Student: How does the starting design sit? The target is a putative pre-16S rRNA nuclease from Candidatus Saccharibacteria, or possibly one domain of it, and the binder is an 89-residue miniprotein.

Target: MKQLERLMALDVGARRIGVAFGDNEVRLASPAKAVENDGQALAEICRLVVNHRIKTVVVGLPRNAEGLETKQSEYCRQFADDLGDAMSVNSIRDVEVVFQDESLTSVQAEAMLRRDKKHFKEQMLRDGTLDSQAAVVILTDYLGGVK

Starting binder: SPTKAELRQIIINHAFGMFIYKARKIKGAEKLKKAAKELMKDNLKQVRKNAKRLGFSDKEADEMIEEVGELNSEFLDFYIEELEEEEKQ

Structure prediction before any mutation:
Amino acid sequence: MKQLERLMALDVGARRIGVAFGDNEVRLASPAKAVENDGQALAEICRLVVNHRIKTVVVGLPRNAEGLETKQSEYCRQFADDLGDAMSVNSIRDVEVVFQDESLTSVQAEAMLRRDKKHFKEQMLRDGTLDSQAAVVILTDYLGGVK
Amino acid sequence: SPTKAELRQIIINHAFGMFIYKARKIKGAEKLKKAAKELMKDNLKQVRKNAKRLGFSDKEADEMIEEVGELNSEFLDFYIEELEEEEKQ
């Protein structure tokens, strides 16, 4: 029997970390509320890992037009290392952290979010859709068999 | 395991998220307006495929397609206006 394995994708930004959840059974990524990228970010992500019984964390890894890693890529790799350390300190075991190349367009979502709160923006905020769009794509690509 | 109601919402949220992402990759209001019909068609086709794979009837898929279509249309109206304002500046 195939074991149900739950996954979480992270789109690590300077101010916010986009979050998406999925699993190997339904194989569809859903957006979740973004995590503020502050001094509590790693603790909050560890809490999500435990509460959602995550087996794999997929960290988006940006690349430039030439396919090369950037300073943002280095930051994402450091964040993944720090998350691994935080999970170890919190006795979280058997959780794999992997990378997935991501699109470079995720930054624009926040600008749109700030301009109209009356109708559309409030729906988007409640669903986490605008804050976590890149994470949905990251996880979708991962689940599609791109390593 | 998710309930059928939870699966329905997963399908809708996934489809809308993918639509927003793809629409935002198109640079320029007029280019997006020209691509909108095809983006919508492809996105809603995926809703039906996912609904079928996950055990929903054609009627249930039609309801999800209607809901996703409304969300996508609202986003397009919003985002096209944003692009047009940016182009004036």

Tutor: Its first helix runs across the target from Val26 and Leu28 to helical residues such as Gln133 and Val137. Its second helix also meets Val26 and Leu28, while its third covers target Met112 and Phe120. All structures and binding effects here are computed, not measured. Each step makes replacements in the working design, the best binder so far, and only improvements are kept.

Student: First come Arg53→Lys and Phe78→Leu. Arg53 hydrogen-bonds to the target's Val26 backbone, and Phe78 rests against Met112, Asp116 and Phe120.

Tutor: The pair is predicted to bind worse. No reliable binding geometry emerges, so the cause stays open.

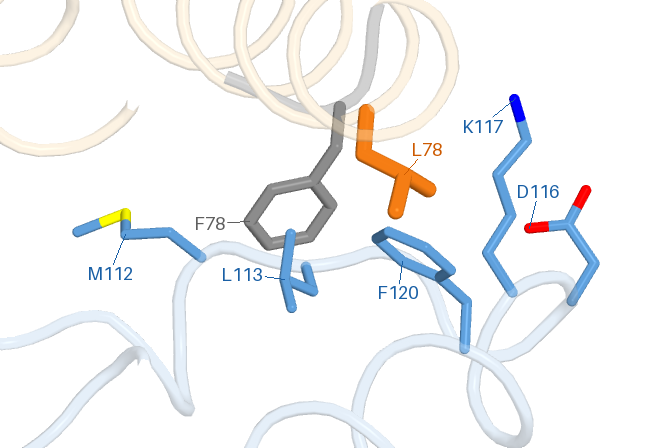
Phe78→Leu near target Met112, Asp116 and Phe120, with the old side chain gray, the new one orange and target residues blue. These views use one predicted model apiece and draw its polar contacts as dashes; the text goes by what most predictions agree on, which may be fewer bonds.

Student: What about Arg53→Met, at the same hydrogen bond, with Tyr79→Phe, which touches target Met112?

Tutor: It scores below the start, again with an uncertain placement. Methionine cannot donate arginine's hydrogen bond, though the lost tyrosine hydroxyl could also matter.

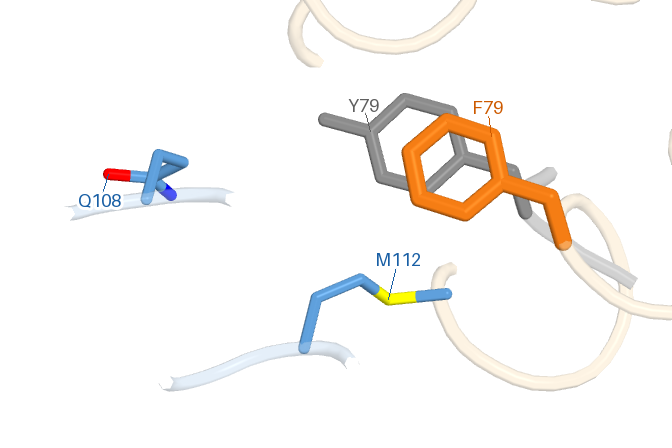
Tyr79→Phe near target Gln108 and Met112.

Student: Next are Arg24→Ala and Leu54→Glu. Arg24 lies against target Ala109 and Met112, Leu54 against Val26.

Tutor: They underperform badly in silico, and the complex is unresolved. Plausibly, alanine gives up reach while glutamate brings charge to a greasy contact.

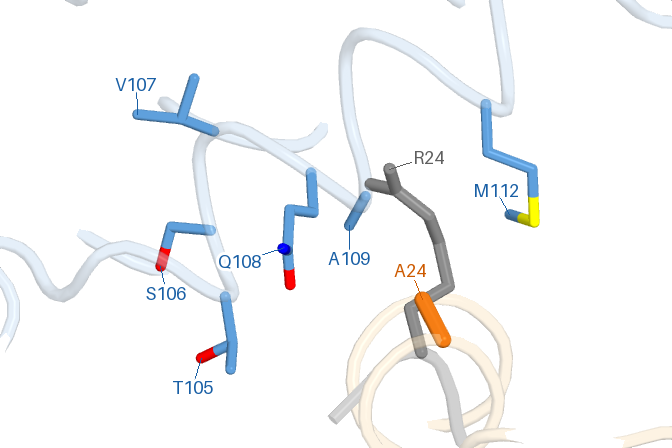
Arg24→Ala near target Ala109 and Met112.

Student: And Lys25→Arg with Glu86→Leu? Lys25 hydrogen-bonds to target Ser103, while Glu86 has no regular partner.

Tutor: This is predicted to bind better and becomes the working design. Arg25 hydrogen-bonds to target Thr105, including its backbone, and touches Ser106, while binder Glu82 gains Leu113. Arginine's several donors may suit this polar stretch. Leu86 stays off the target, but its contribution isn't isolated.

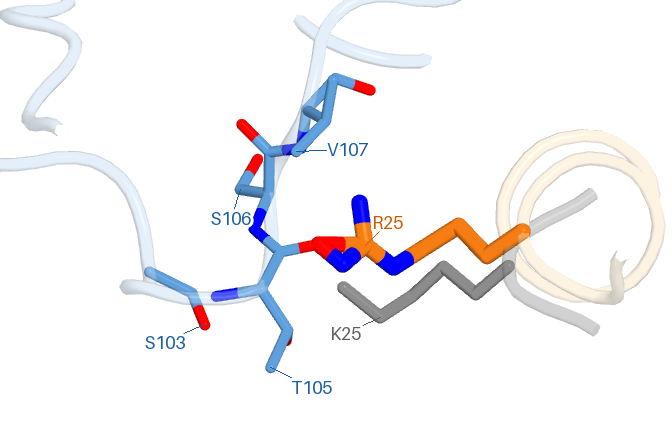
Lys25→Arg near target Ser103, Thr105 and Ser106.

Student: Then Asn50→Tyr, Gly69→Ala and Phe78→Asp? Asn50 touches target Leu28, Gly69 has no lasting contact, and Phe78 now only grazes Leu113.

Tutor: The trio scores far below the working design and cannot be placed with confidence. Aspartate may suit its largely nonpolar surroundings poorly, or tyrosine may crowd Leu28.

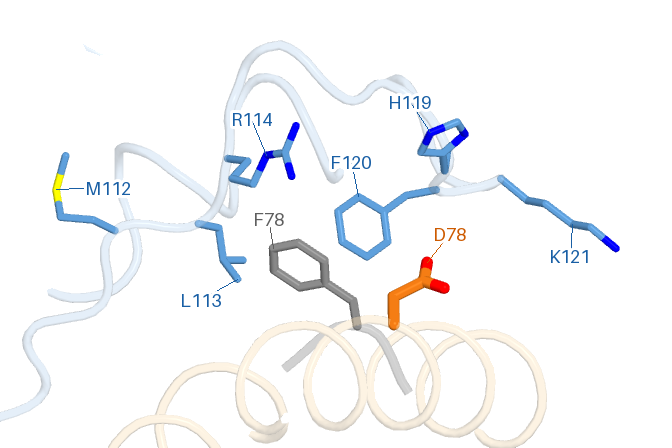
Phe78→Asp near target Met112, Leu113 and Phe120.

Student: What if Arg53→Lys, at the Val26 backbone, accompanies Phe78→His, beside Leu113?

Tutor: Predicted binding is worse. His78 hydrogen-bonds to the target's His119 backbone and touches Phe120, but Lys53 lets go of Val26, and binder Met18 loses Val137. Shorter lysine apparently cannot keep arginine's hold.

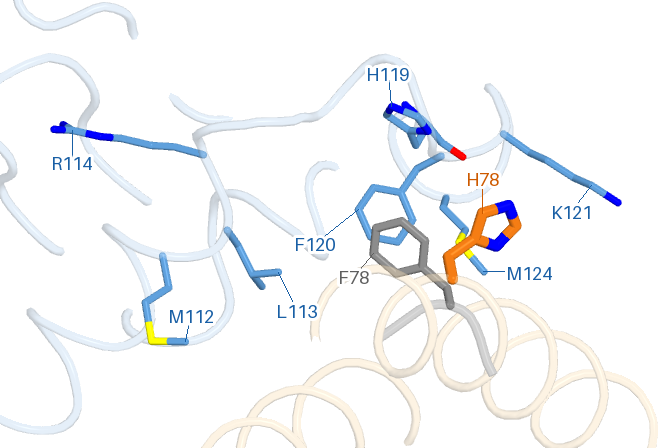
Phe78→His near target Leu113, His119 and Phe120.

Student: How about Phe16→Tyr and Phe78→Gly? Phe16 nestles against target Phe120 and Met124, and Phe78 still brushes Leu113.

Tutor: These underperform in silico. The binder shifts, Tyr16 keeps only Met124, and Gly78 makes no stable contact. Both may weaken the nonpolar cover here, and glycine tends to loosen helices.

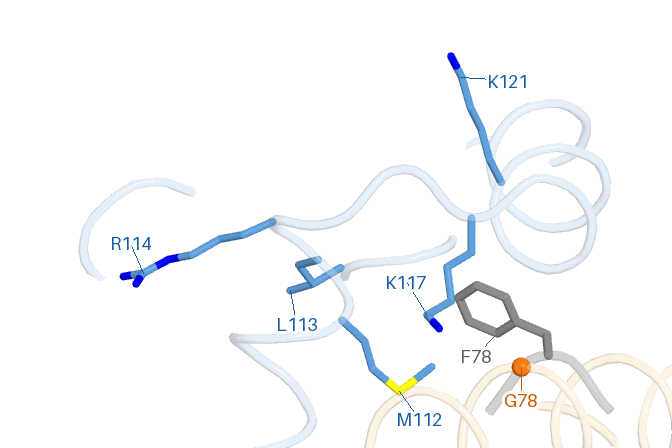
Phe78→Gly near target Met112 and Leu113.

Student: Now Asn13→Asp, next to target Pro31, with Phe78→Met, at that light Leu113 contact?

Tutor: This outperforms the working design in silico and replaces it. Asp13 keeps Pro31, Met78 settles against Phe120 and Met124, and binder His14 gains Thr140, although Glu74 leaves Phe120. A flexible, unbranched nonpolar chain may fit where the other residues tried at 78 do not, but Asp13 could share the credit.

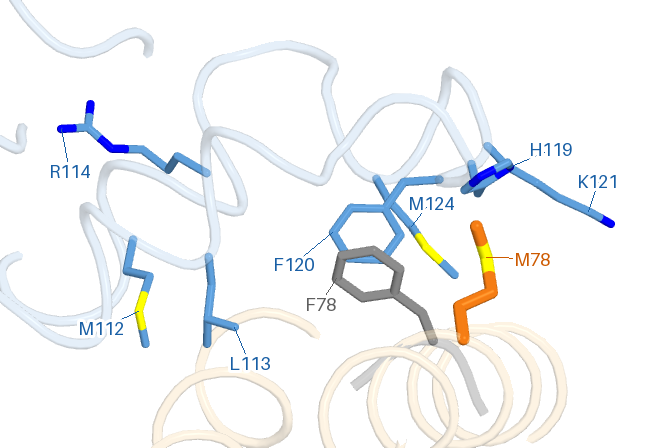
Phe78→Met near target Leu113, Phe120 and Met124.

Student: And Arg24→Tyr with Glu82→Arg? Arg24 now touches target Glu110 and Leu113. Glu82 meets Leu113 and the like-charged Asp116.

Tutor: The result is predicted to bind much worse. Arg82 forms a salt bridge with Asp116, and Tyr24 touches Ala109 and Leu113, but the first helix loses contacts with target Thr129, Gln133 and Val136. That loss may outweigh the new charge pair.

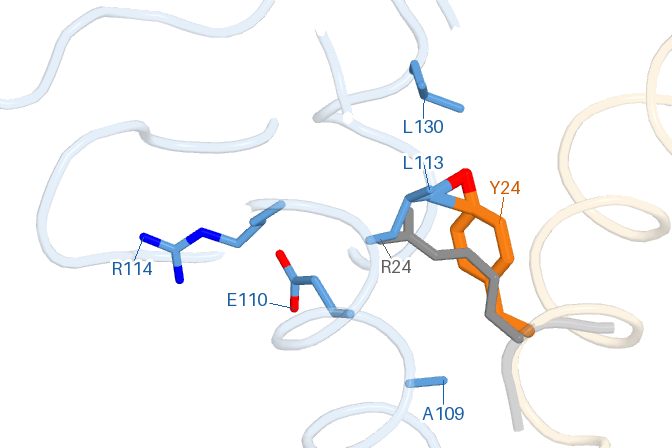
Arg24→Tyr near target Ala109, Glu110 and Leu113.

Student: What of His14→Trp and Glu74→Ile? His14 touches target Leu28 and Thr140 and hydrogen-bonds to the Ala29 backbone. Glu74 has a salt bridge to Lys121.

Tutor: They score far below the working design. Trp14 trades the Ala29 bond for one to Thr140, and Ile74 trades its salt bridge for contact with Phe120. The first helix sheds contacts with target Gln133, Ala134 and Val136, perhaps because the bulkier ring props it away.

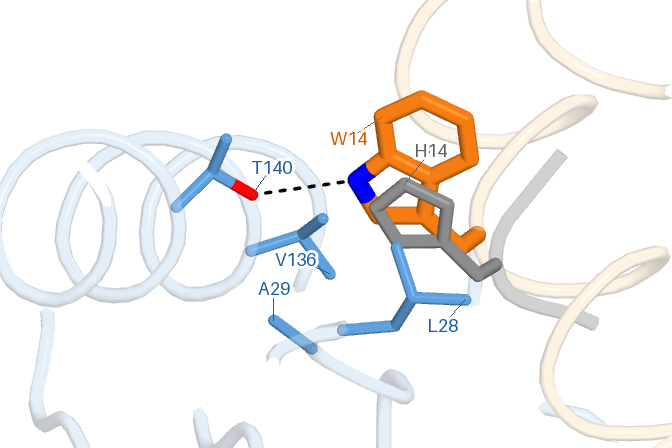
His14→Trp near target Leu28, Ala29 and Thr140.

Student: Next, Arg25→Ala, Met78→Asp and Tyr79→Phe. Arg25 now just skims target Ser106, Met78 covers Phe120 and Met124, and Tyr79 touches Leu113.

Tutor: Much worse binding is predicted. The binder moves, with Ala25 brushing Met112 and Leu113, Phe79 reaching Phe120, and Asp78 disengaged. Putting charge in place of methionine's nonpolar contact is a likely contributor.

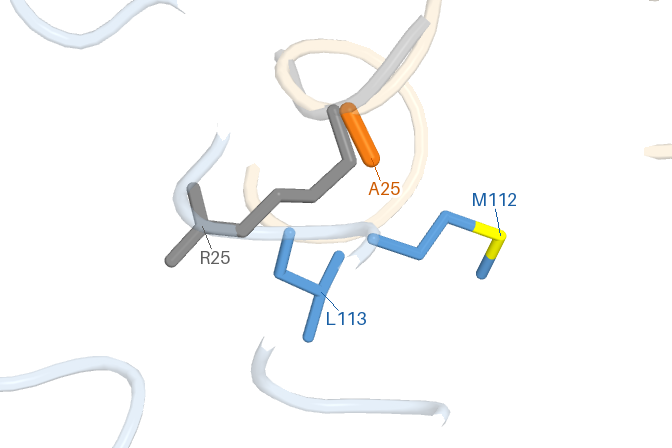
Arg25→Ala near target Met112 and Leu113, with the old binder superimposed on the new pose.

Student: Suppose Arg25→Ala, by Ser106, comes with Leu7→Ser and His14→Tyr? Leu7 leans on target Val26, and His14 holds Leu28, Ala29 and Thr140.

Tutor: That underperforms by a wide margin in silico, leaving no trustworthy structure. Serine offers Val26 little nonpolar surface, and tyrosine, like tryptophan, may be too large for histidine's niche.

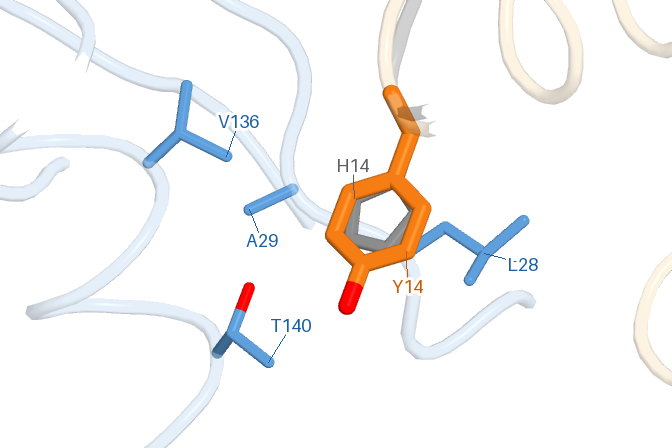
His14→Tyr near target Leu28, Ala29 and Thr140, with the variant superimposed on the earlier design's pose.

Student: And Gly17→Ala, Ile26→Val and Lys27→Ala? Gly17 grazes target Gln133, while the other two sit in a binder loop without persistent target contact.

Tutor: This scores above the working design, and all three carry forward. Ala17 fits against target Pro31, Gln133 and Val136, while the loop residues stay clear. Its methyl probably fills a small gap and steadies the helix, though it isn't tested alone.

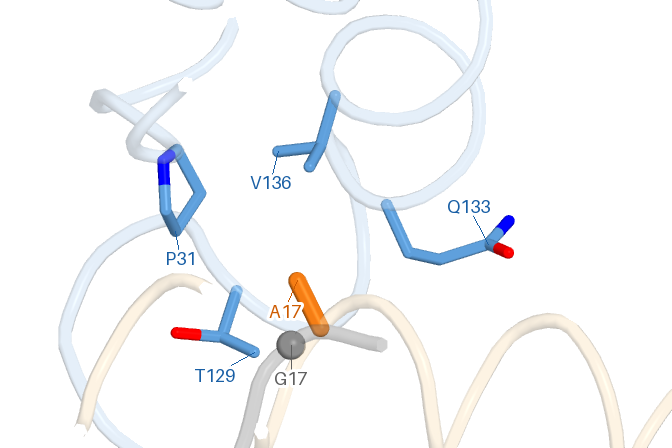
Gly17→Ala near target Pro31, Gln133 and Val136.

Student: What about Leu7→Tyr, on target Val26, with Arg24→Glu? Arg24 now lightly touches Gln108, Ala109, Met112, Leu130 and Gln133.

Tutor: The variant is predicted to bind far worse. Tyr7 keeps Val26, but Glu24 only brushes Ala109. Binder Asp13 loses a salt bridge to target Arg126, Phe16 loses Thr129, and Met18 loses Val137. Arginine's reach or charge may help seat the helix, which would fit the alanine and tyrosine steps too.

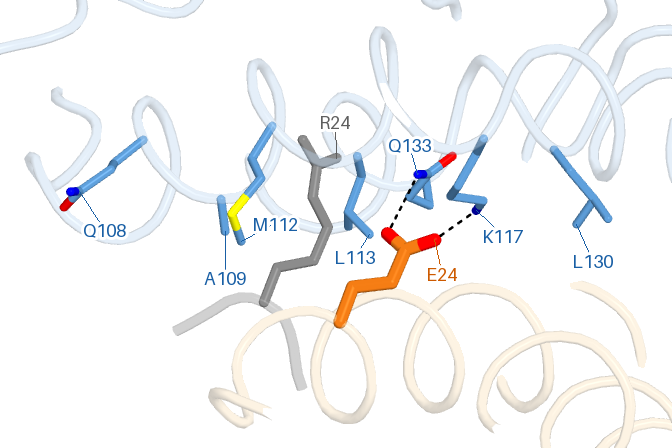
Arg24→Glu near target Gln108, Ala109, Met112 and Leu130.

Student: Then Ser1→Glu, Glu74→Arg and Glu81→Asp? Ser1 skims target Glu25, Glu74 now rests on Met124, and Glu81 has no settled partner.

Tutor: They score below the working design. Glu1 drifts off, Arg74 touches Phe120, and Asp81 forms a salt bridge with target Lys117. The third helix gains contacts overall, so these don't explain the decline.

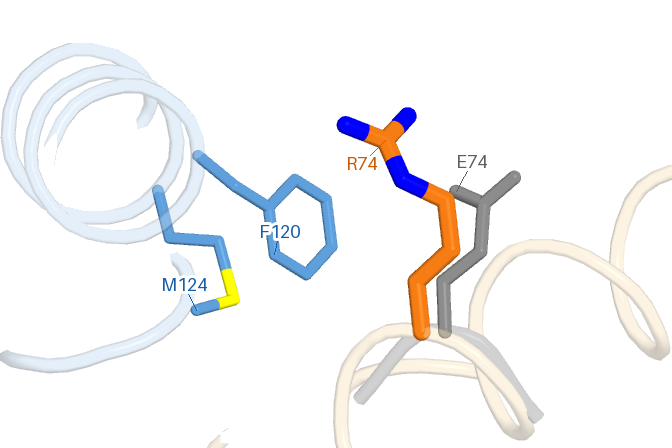
Glu74→Arg near target Phe120 and Met124.

Student: And Glu82→Leu with Glu85→Lys, neither of which consistently touches the target at this point?

Tutor: The pair underperforms in silico. Leu82 meets target Met112 and Leu113, Lys85 grazes Asp116, and binder Arg24 gains a salt bridge to Glu110. Again, the added contacts leave the result unexplained.

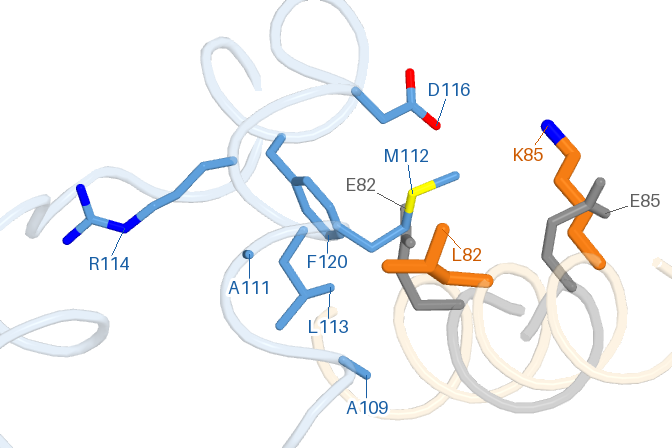
Glu82→Leu and Glu85→Lys near target Met112, Leu113 and Asp116.

Student: Which design comes out best?

Tutor: The one combining Asn13→Asp, Gly17→Ala, Lys25→Arg, Ile26→Val, Lys27→Ala, Phe78→Met and Glu86→Leu. It is predicted to bind far better than the start, with a confidently modelled interface.

Final binder: SPTKAELRQIIIDHAFAMFIYKARRVAGAEKLKKAAKELMKDNLKQVRKNAKRLGFSDKEADEMIEEVGELNSEFLDMYIEELEELEKQ

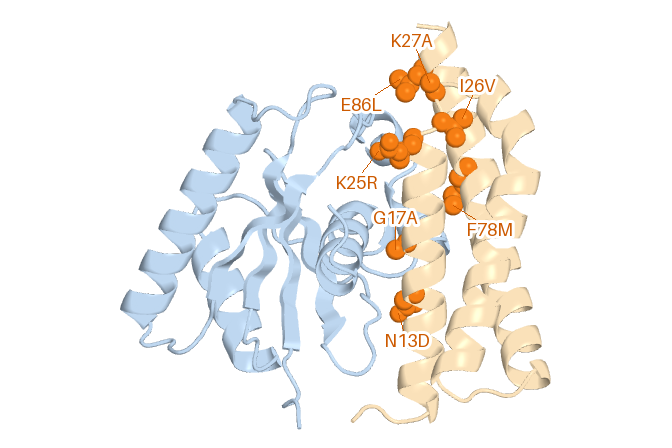
The final complex, with the target pale blue, the binder pale orange and side chains that differ from the start as orange spheres.

Student: So what does this target want from a binder?

Tutor: The predictions favor a closely seated first helix. That means small Ala17 against target Pro31, Gln133 and Val136, with Met18 and Tyr21 covering Val137, Phe16 and Ile20 on Thr129, and acidic Asp13 facing Arg126. They favor nonpolar Leu7, Ile10 and Leu54 over the target's Val26 and Leu28, with His14 and Arg53 hydrogen-bonding to that loop's backbone. On the third helix, they prefer flexible Met78 against target Phe120 and Met124. Arginines at binder positions 24 and 25 also look worth keeping, although neither has a firm final contact.

They disfavor larger rings at 14, aspartate or glycine at 78, and replacing Arg24 or Arg53, with the caveat that every replacement comes with others. Extra salt bridges or nonpolar contacts near the binder's C-terminus do not by themselves ensure better predicted binding.